# A nanobody against a Cloacimonadota transcriptional regulator

The surface this nanobody covers combines a face of β-strands, rich in threonine, valine and isoleucine, with a loop bearing proline, phenylalanine and methionine and another containing cysteines. It belongs to a transcriptional regulator from Candidatus Cloacimonadota, whose sequence here may represent a single domain. All structures and binding effects described are computed predictions, not measurements.

Target: MPRIWRKRQERYRLEGQRCKSCGKPIFPKRLVCPYCGGRELEDELMPDTGKIITYTTVYVGPKFMLLETPYIIAVVELENGVRITTQLVDVAPEEVAIGKKVNIVFRKLQEEGKTGVIAYGYKAQLV

Starting nanobody: EVQLVESGGGLVQAGGSLRLSCAASGSIIIFAEIGWYRQAPGKQRVVVASIILADFIYYSNSVKGRFTISRDNAKNTVYLQMNSLKPEDTAVYYCWLDFLNILQYWGQGTQVTVSS

Predicted complex (target, then binder):
Amino acid sequence: MPRIWRKRQERYRLEGQRCKSCGKPIFPKRLVCPYCGGRELEDELMPDTGKIITYTTVYVGPKFMLLETPYIIAVVELENGVRITTQLVDVAPEEVAIGKKVNIVFRKLQEEGKTGVIAYGYKAQLV
Amino acid sequence: EVQLVESGGGLVQAGGSLRLSCAASGSIIIFAEIGWYRQAPGKQRVVVASIILADFIYYSNSVKGRFTISRDNAKNTVYLQMNSLKPEDTAVYYCWLDFLNILQYWGQGTQVTVSS
Repeated sequence: MPRIWRKRQERYRLEGQRCKSCGKPIFPKRLVCPYCGGRELEDELMPDTGKIITYTTVYVGPKFMLLETPYIIAVVELENGVRITTQLVDVAPEEVAIGKKVNIVFRKLQEEGKTGVIAYGYKAQLV
Repeated sequence: EVQLVESGGGLVQAGGSLRLSCAASGSIIIFAEIGWYRQAPGKQRVVVASIILADFIYYSNSVKGRFTISRDNAKNTVYLQMNSLKPEDTAVYYCWLDFLNILQYWGQGTQVTVSS
């Protein structure tokens, strides 16, 4: 699988929103605020750095996700307090710990189910 | 493919209790954000409670102290224990799961009606 430098640079943005009614940041983008039901949402770019607040190693994953095991899933708290669950990549297991700083990166993902559609998503790597 | 099947809804008097269940196919409940949204008549669907991994739990302010989310990993099931129910809690409750911001699944919903 070739390294896709142009896609990393062109598409690396955490595009989210802020609810004008309750003020909470929202990621990913939605039609309505999940917290208060407000519909007035402003575009807001999320921070792309944060810290690991918990993690686990997956040795046997779901069959419909063709991720190479073992892989590490973490909850990352971004600098604005938004929490996301994502895979940690490009990391040796002994380097992972709660509180470590990460930045968010964009990666091509495997096929989604039987449709064969290539999915794209965000992952995290240690800073 | 993931399927979410809710159960436990119904009609209950104010002050009563219900327990909702959401059974998920597959073994991804541990690695996903899973929880409950509700949609009251004429309102938008909003989050009630969610759980990520072992111990990261969210409750909306309107249910905090009255509702408890929990999970049974052996049964791949998430529960919402709803105590001290109020007429304002009347809604269709949806189980919801998000895996790695890649895959998002919704149940068909279960009606909860709280009479005064």

Numbering runs sequentially along each chain and follows no antibody scheme. Each mutant is built on the current lead, initially the starting nanobody, and compared with it.

## Leu103Tyr

Binder Leu103, in CDR3, rests against target Phe64 and Met65. Carrying Leu103Tyr, the binder is predicted to attach about as firmly, and the lead stands. Tyrosine leaves both partners and only grazes target Ala119. Meanwhile binder Phe99 picks up Phe64 and binder Leu53 reaches target Ala74, which may compensate.

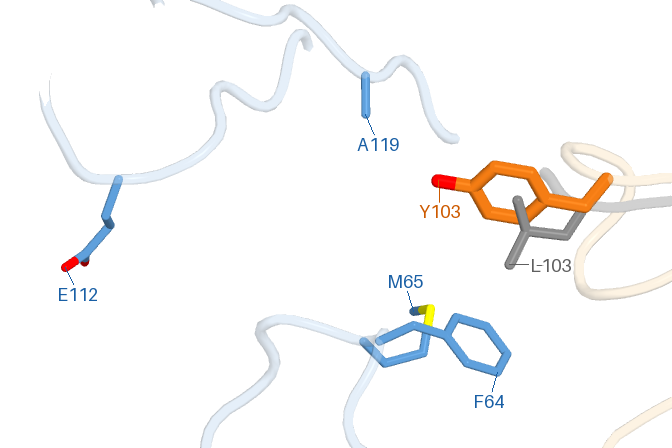
Leu103Tyr near target Phe64, Met65, Glu112 and Ala119, with the old side chain gray, the new one orange and target residues blue. Here and below, any dashes link polar atoms that lie close in one sampled model; the text follows the consensus of the predictions, so the two can differ.

## Gln104Val

Binder Gln104, in CDR3, just brushes target Pro28. The Gln104Val mutant is modelled to bind about as well and is not kept. Valine lies against target Arg3, while binder Asn101 loses its hydrogen bond to the backbone of target Thr85. The gain and loss may cancel.

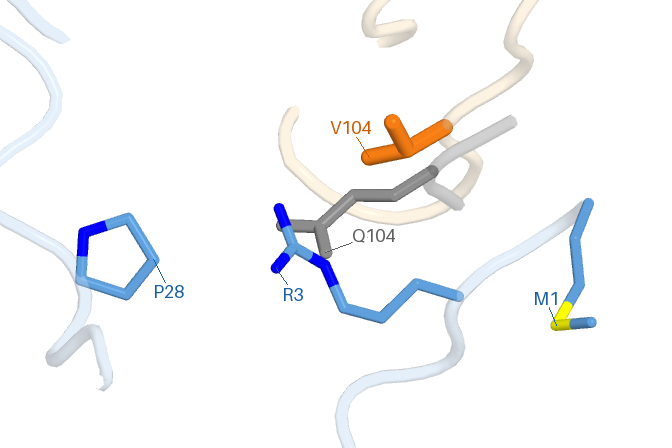
Gln104Val with target Met1, Arg3 and Pro28.

## Ile102Leu

Binder Ile102, in CDR3, contacts target Leu109. The binder bearing Ile102Leu is expected to engage the target about as tightly as the current lead, which stays. Leucine preserves the contact, suggesting that either hydrophobic isomer fits.

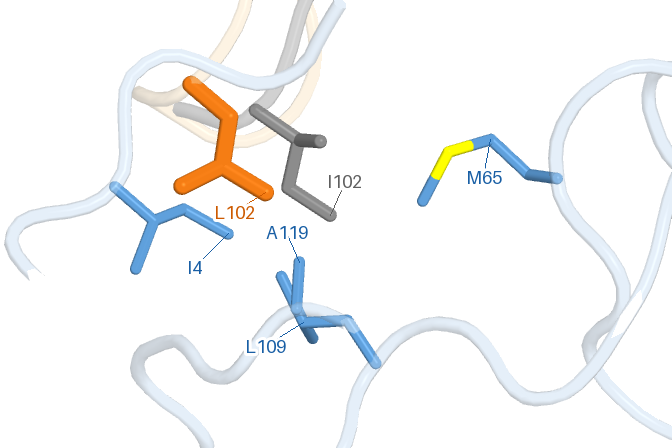
Ile102Leu with target Ile4, Met65, Leu109 and Ala119.

## Tyr58Phe

Binder Tyr58, in CDR2, leans on target Tyr35. The computed affinity of Tyr58Phe comes out about even, leaving the lead unchanged. Phenylalanine meets the same partner, so the hydroxyl seems dispensable.

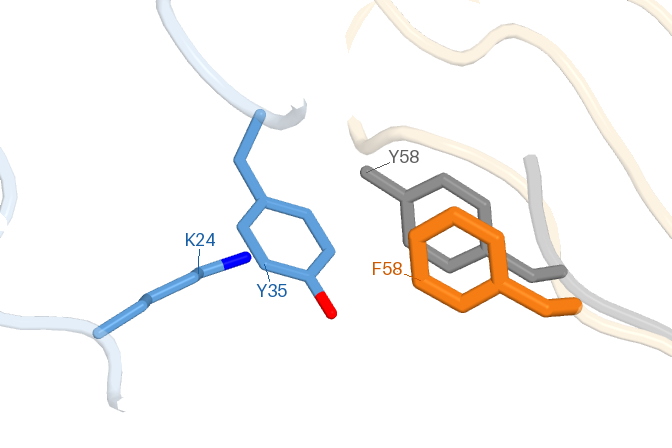
Tyr58Phe with target Lys24 and Tyr35.

## Phe31Glu and Asn101Gly

Binder Phe31, in CDR1, covers target Val58 and Ile73, while Asn101, in CDR3, hydrogen-bonds to the target's Thr85 backbone. This mutant is predicted to bind worse and is dropped.

Glutamate still reaches both partners, but glycine makes no lasting contact, and binder Val2 and Ile28 lose target Phe64. Placing a charge against hydrocarbon could be costly, as could loosening CDR3. The two swaps cannot be separated here.

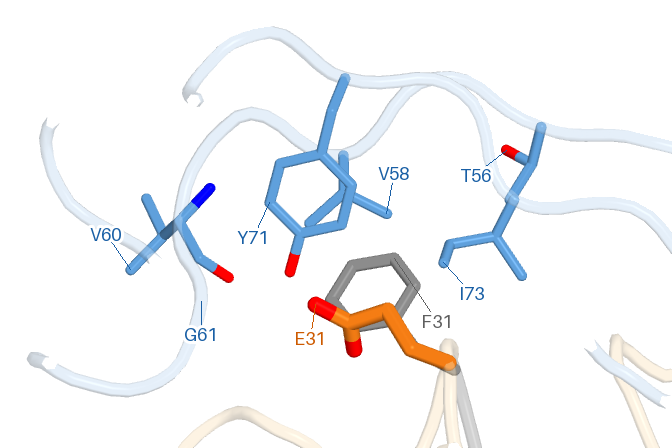
Phe31Glu with target Thr56, Val58, Val60, Gly61, Tyr71 and Ile73.

## Ile102Gly

This swap removes the binder side chain that touches target Leu109. Predicted affinity following Ile102Gly decreases, so isoleucine stays. The mutant cannot be placed reliably on the target. Since leucine is tolerated, the likely problem is lost hydrophobic bulk, perhaps with added loop flexibility.

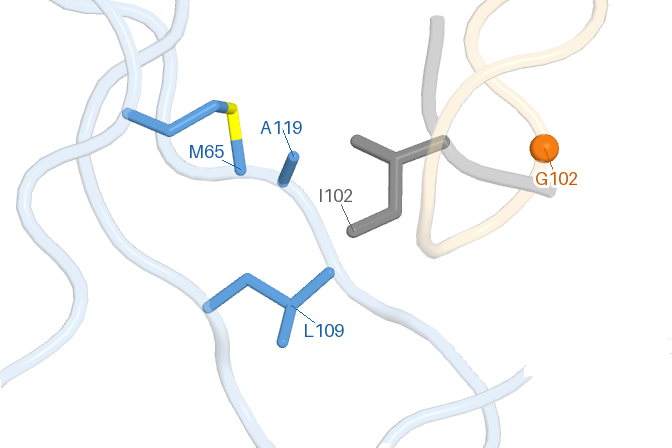
Ile102Gly laid onto the earlier design's pose, with target Met65, Leu109 and Ala119.

## Phe99Val and Leu100Asn

In CDR3, binder Phe99 contacts target Pro62 and Met65, and Leu100 sits on target Ile73, Thr85 and Thr86. Carrying both swaps, the binder is expected to attach far less firmly, and the pair is discarded. No dependable binding geometry emerges. Shrinking one side chain and making its neighbor polar plausibly strips away a hydrophobic core, though their individual shares are unknown.

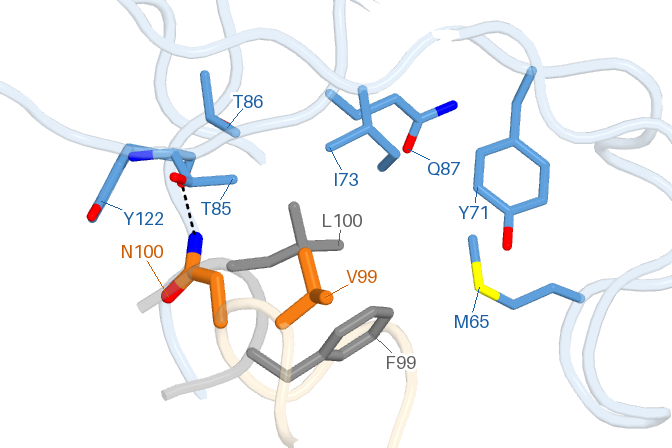
Leu100Asn and Phe99Val with target Met65, Tyr71, Ile73, Thr85, Thr86, Gln87 and Tyr122.

## Ile28Val and Leu103Trp

Binder Ile28, in CDR1, touches target Pro62 and Phe64, and binder Leu103 touches Phe64 and Met65. The double mutant is predicted to bind about as well and is not adopted. Both replacements keep those partners, and binder Leu53, Phe99 and Leu100 gain contacts without evident benefit. This target loop appears to accept hydrophobic side chains of varied size.

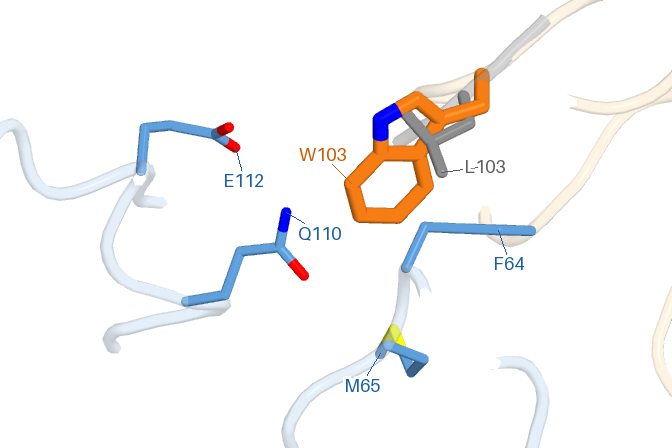
Leu103Trp with target Phe64, Met65, Gln110 and Glu112.

## Leu100Thr

Binder Leu100, which lies on target Ile73, Thr85 and Thr86, now changes alone. The binder bearing Leu100Thr is modelled to engage less tightly than the current lead, so leucine remains. Its placement on the target is uncertain. Threonine, like asparagine, is smaller and more polar than leucine and probably covers these strands poorly.

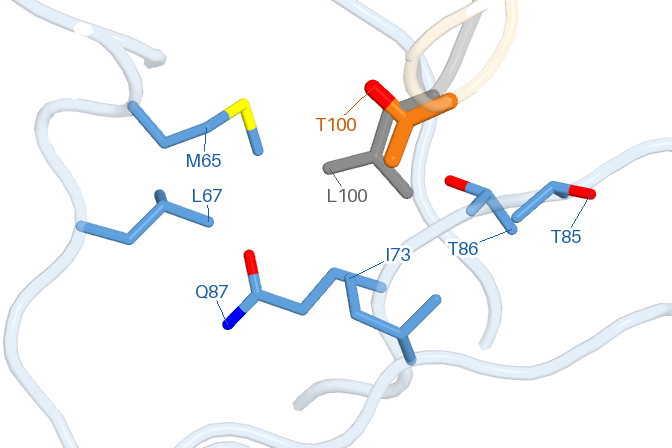
Leu100Thr with target Met65, Leu67, Ile73, Thr85, Thr86 and Gln87.

## Gln104Glu

Binder Gln104 has only its glancing contact with target Pro28. The predicted affinity of Gln104Glu comes out ahead, and this mutant becomes the current lead. Glutamate forms a salt bridge with target Arg30. Glutamine has nearly the same shape and uncharged valine brings no gain, so the negative charge is the likely cause.

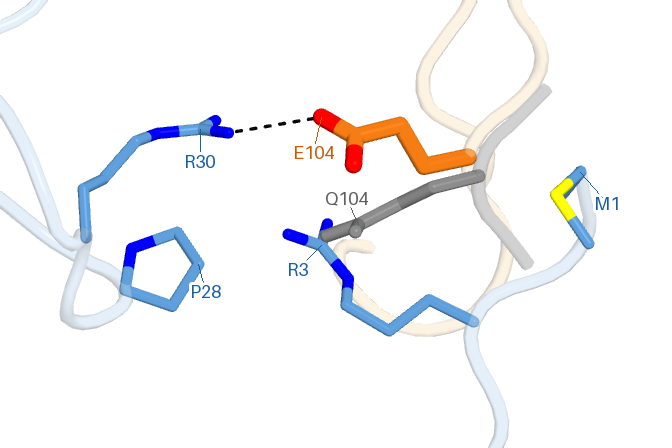
Gln104Glu with target Met1, Arg3, Pro28 and Arg30.

## Leu103Tyr with Glu104 in place

In the current lead, binder Leu103 contacts target Pro2, Phe64 and Met65. The Leu103Tyr mutant is computed to bind about equally, and leucine is retained. Tyrosine keeps Phe64 and Met65, loses Pro2 and hydrogen-bonds to target Gln110. Such a bond may do little more than replace bonds to water.

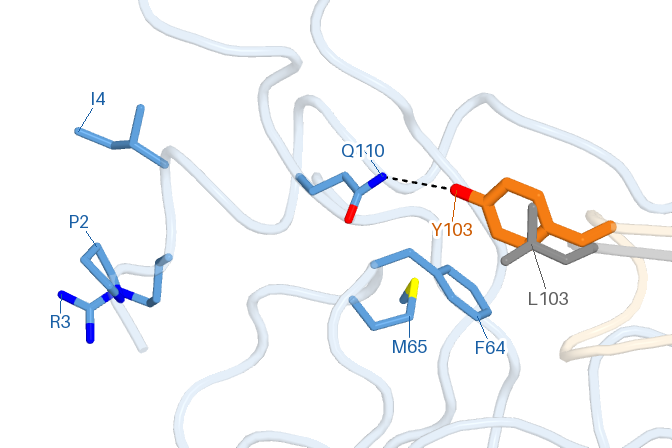
Leu103Tyr with target Pro2, Arg3, Ile4, Phe64, Met65 and Gln110.

## Ile30Ser

Binder Ile30, in CDR1, has no persistent contact with the target. Predicted affinity following Ile30Ser increases, and the swap joins the lead. Serine makes no steady contact either, so the contacts do not explain the gain. An effect on loop shape is one possibility.

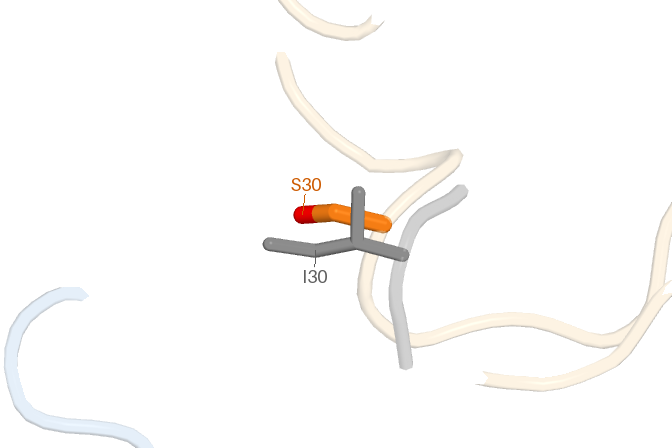
Ile30Ser, with no target residue close enough to be drawn.

## Phe31Ile and Ala54Gly

Binder Phe31 now touches only target Val58, while Ala54, in CDR2, has no regular partner. Carrying both swaps, the binder is predicted to attach more firmly, and both are carried forward.

Isoleucine contacts target Val58 and Ile73, and glycine skims target Thr54. The branched side chain may fit this patch better, or glycine may let CDR2 settle closer. Neither swap is tested alone.

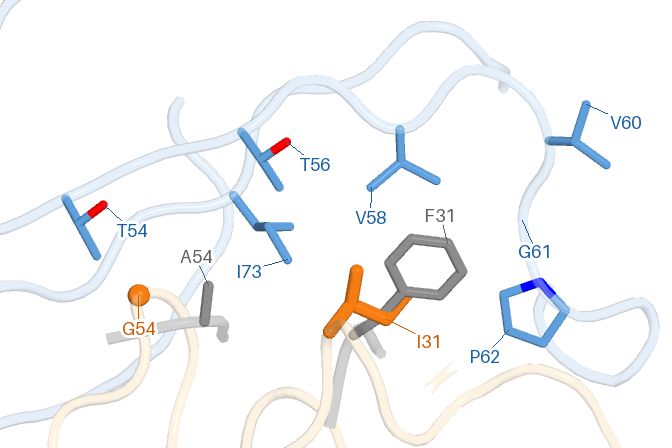
Phe31Ile and Ala54Gly with target Thr54, Thr56, Val58, Val60, Gly61, Pro62 and Ile73.

## Asn101Thr

In the current lead, binder Asn101 only lightly touches target Ile84 and Thr85. The Asn101Thr mutant is modelled to bind far worse and is rejected. Threonine holds no steady contact, binder Ile102 loses target Met65, and binder Val46 loses target Tyr35.

These losses seem small for so large an effect. Asparagine may support a CDR3 turn that β-branched threonine disfavors and that glycine could leave too mobile.

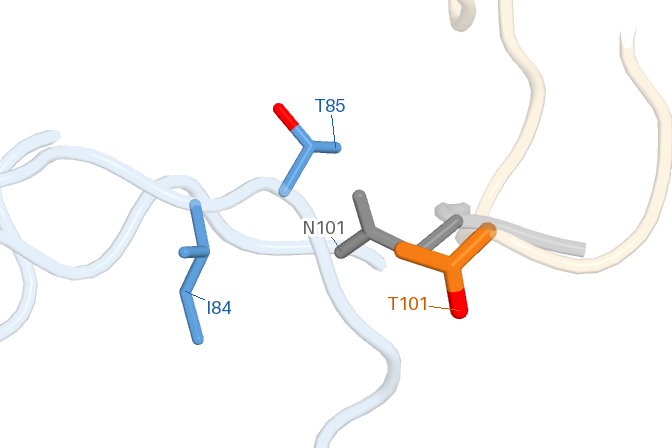
Asn101Thr with target Ile84 and Thr85.

## Gly54Gln and Leu103Lys

Binder Gly54 skims target Thr54, and binder Leu103 rests on target Phe64 and Met65. The binder bearing both swaps is expected to engage less tightly than the current lead, which stands.

Glutamine grazes target Thr54, Tyr55 and Thr56. Lysine keeps Phe64 but loses Met65, and Phe64 trades binder Val2 for Phe99. Charge beside the hydrophobic loop or crowding at CDR2 could be responsible.

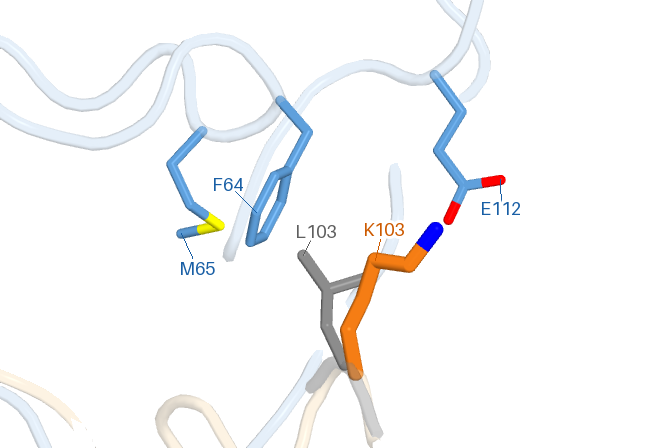
Leu103Lys with target Phe64, Met65 and Glu112.

## The resulting design

The best design carries Ile30Ser, Phe31Ile, Ala54Gly and Gln104Glu. It is predicted to bind far better than the starting nanobody, with moderate confidence in the modelled interface.

Final nanobody: EVQLVESGGGLVQAGGSLRLSCAASGSIISIAEIGWYRQAPGKQRVVVASIILGDFIYYSNSVKGRFTISRDNAKNTVYLQMNSLKPEDTAVYYCWLDFLNILEYWGQGTQVTVSS

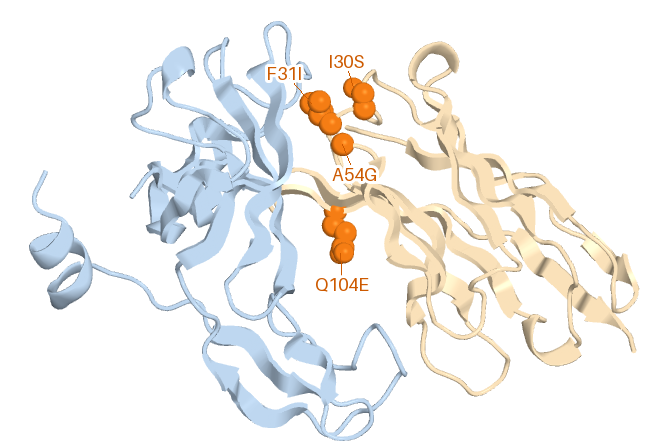
The whole final complex, with the target pale blue, the binder pale orange and side chains that differ from the start as orange spheres.

## What this target wants

The predictions favor a hydrophobic CDR3: Phe99 against target Pro62 and Met65, Leu100 on target Ile73, Thr85 and Thr86, and isoleucine or leucine at binder position 102 against target Leu109. Binder position 103 accepts leucine or a large aromatic residue. Asn101 is worth preserving despite its sparse contacts.

Glutamate is favored at binder position 104, apparently for target Arg30, although that salt bridge is not among the final model's steady contacts. Ser30 is favored for unclear reasons, and binder Ile31, over target Val58 and Ile73, is supported together with Gly54.

Binder Ile52, Leu53 and Phe56 cover more of the strands, while framework Tyr37, Gln44, Val46 and Val47 hold the target loop around Pro34. None of these is varied. Nearby, binder position 58 takes either tyrosine or phenylalanine against target Tyr35.

The predictions argue against small polar residues at binder position 100, threonine at 101 and glycine at 102. Charges at 31 or 103 also look unfavorable, though that evidence comes only from double swaps.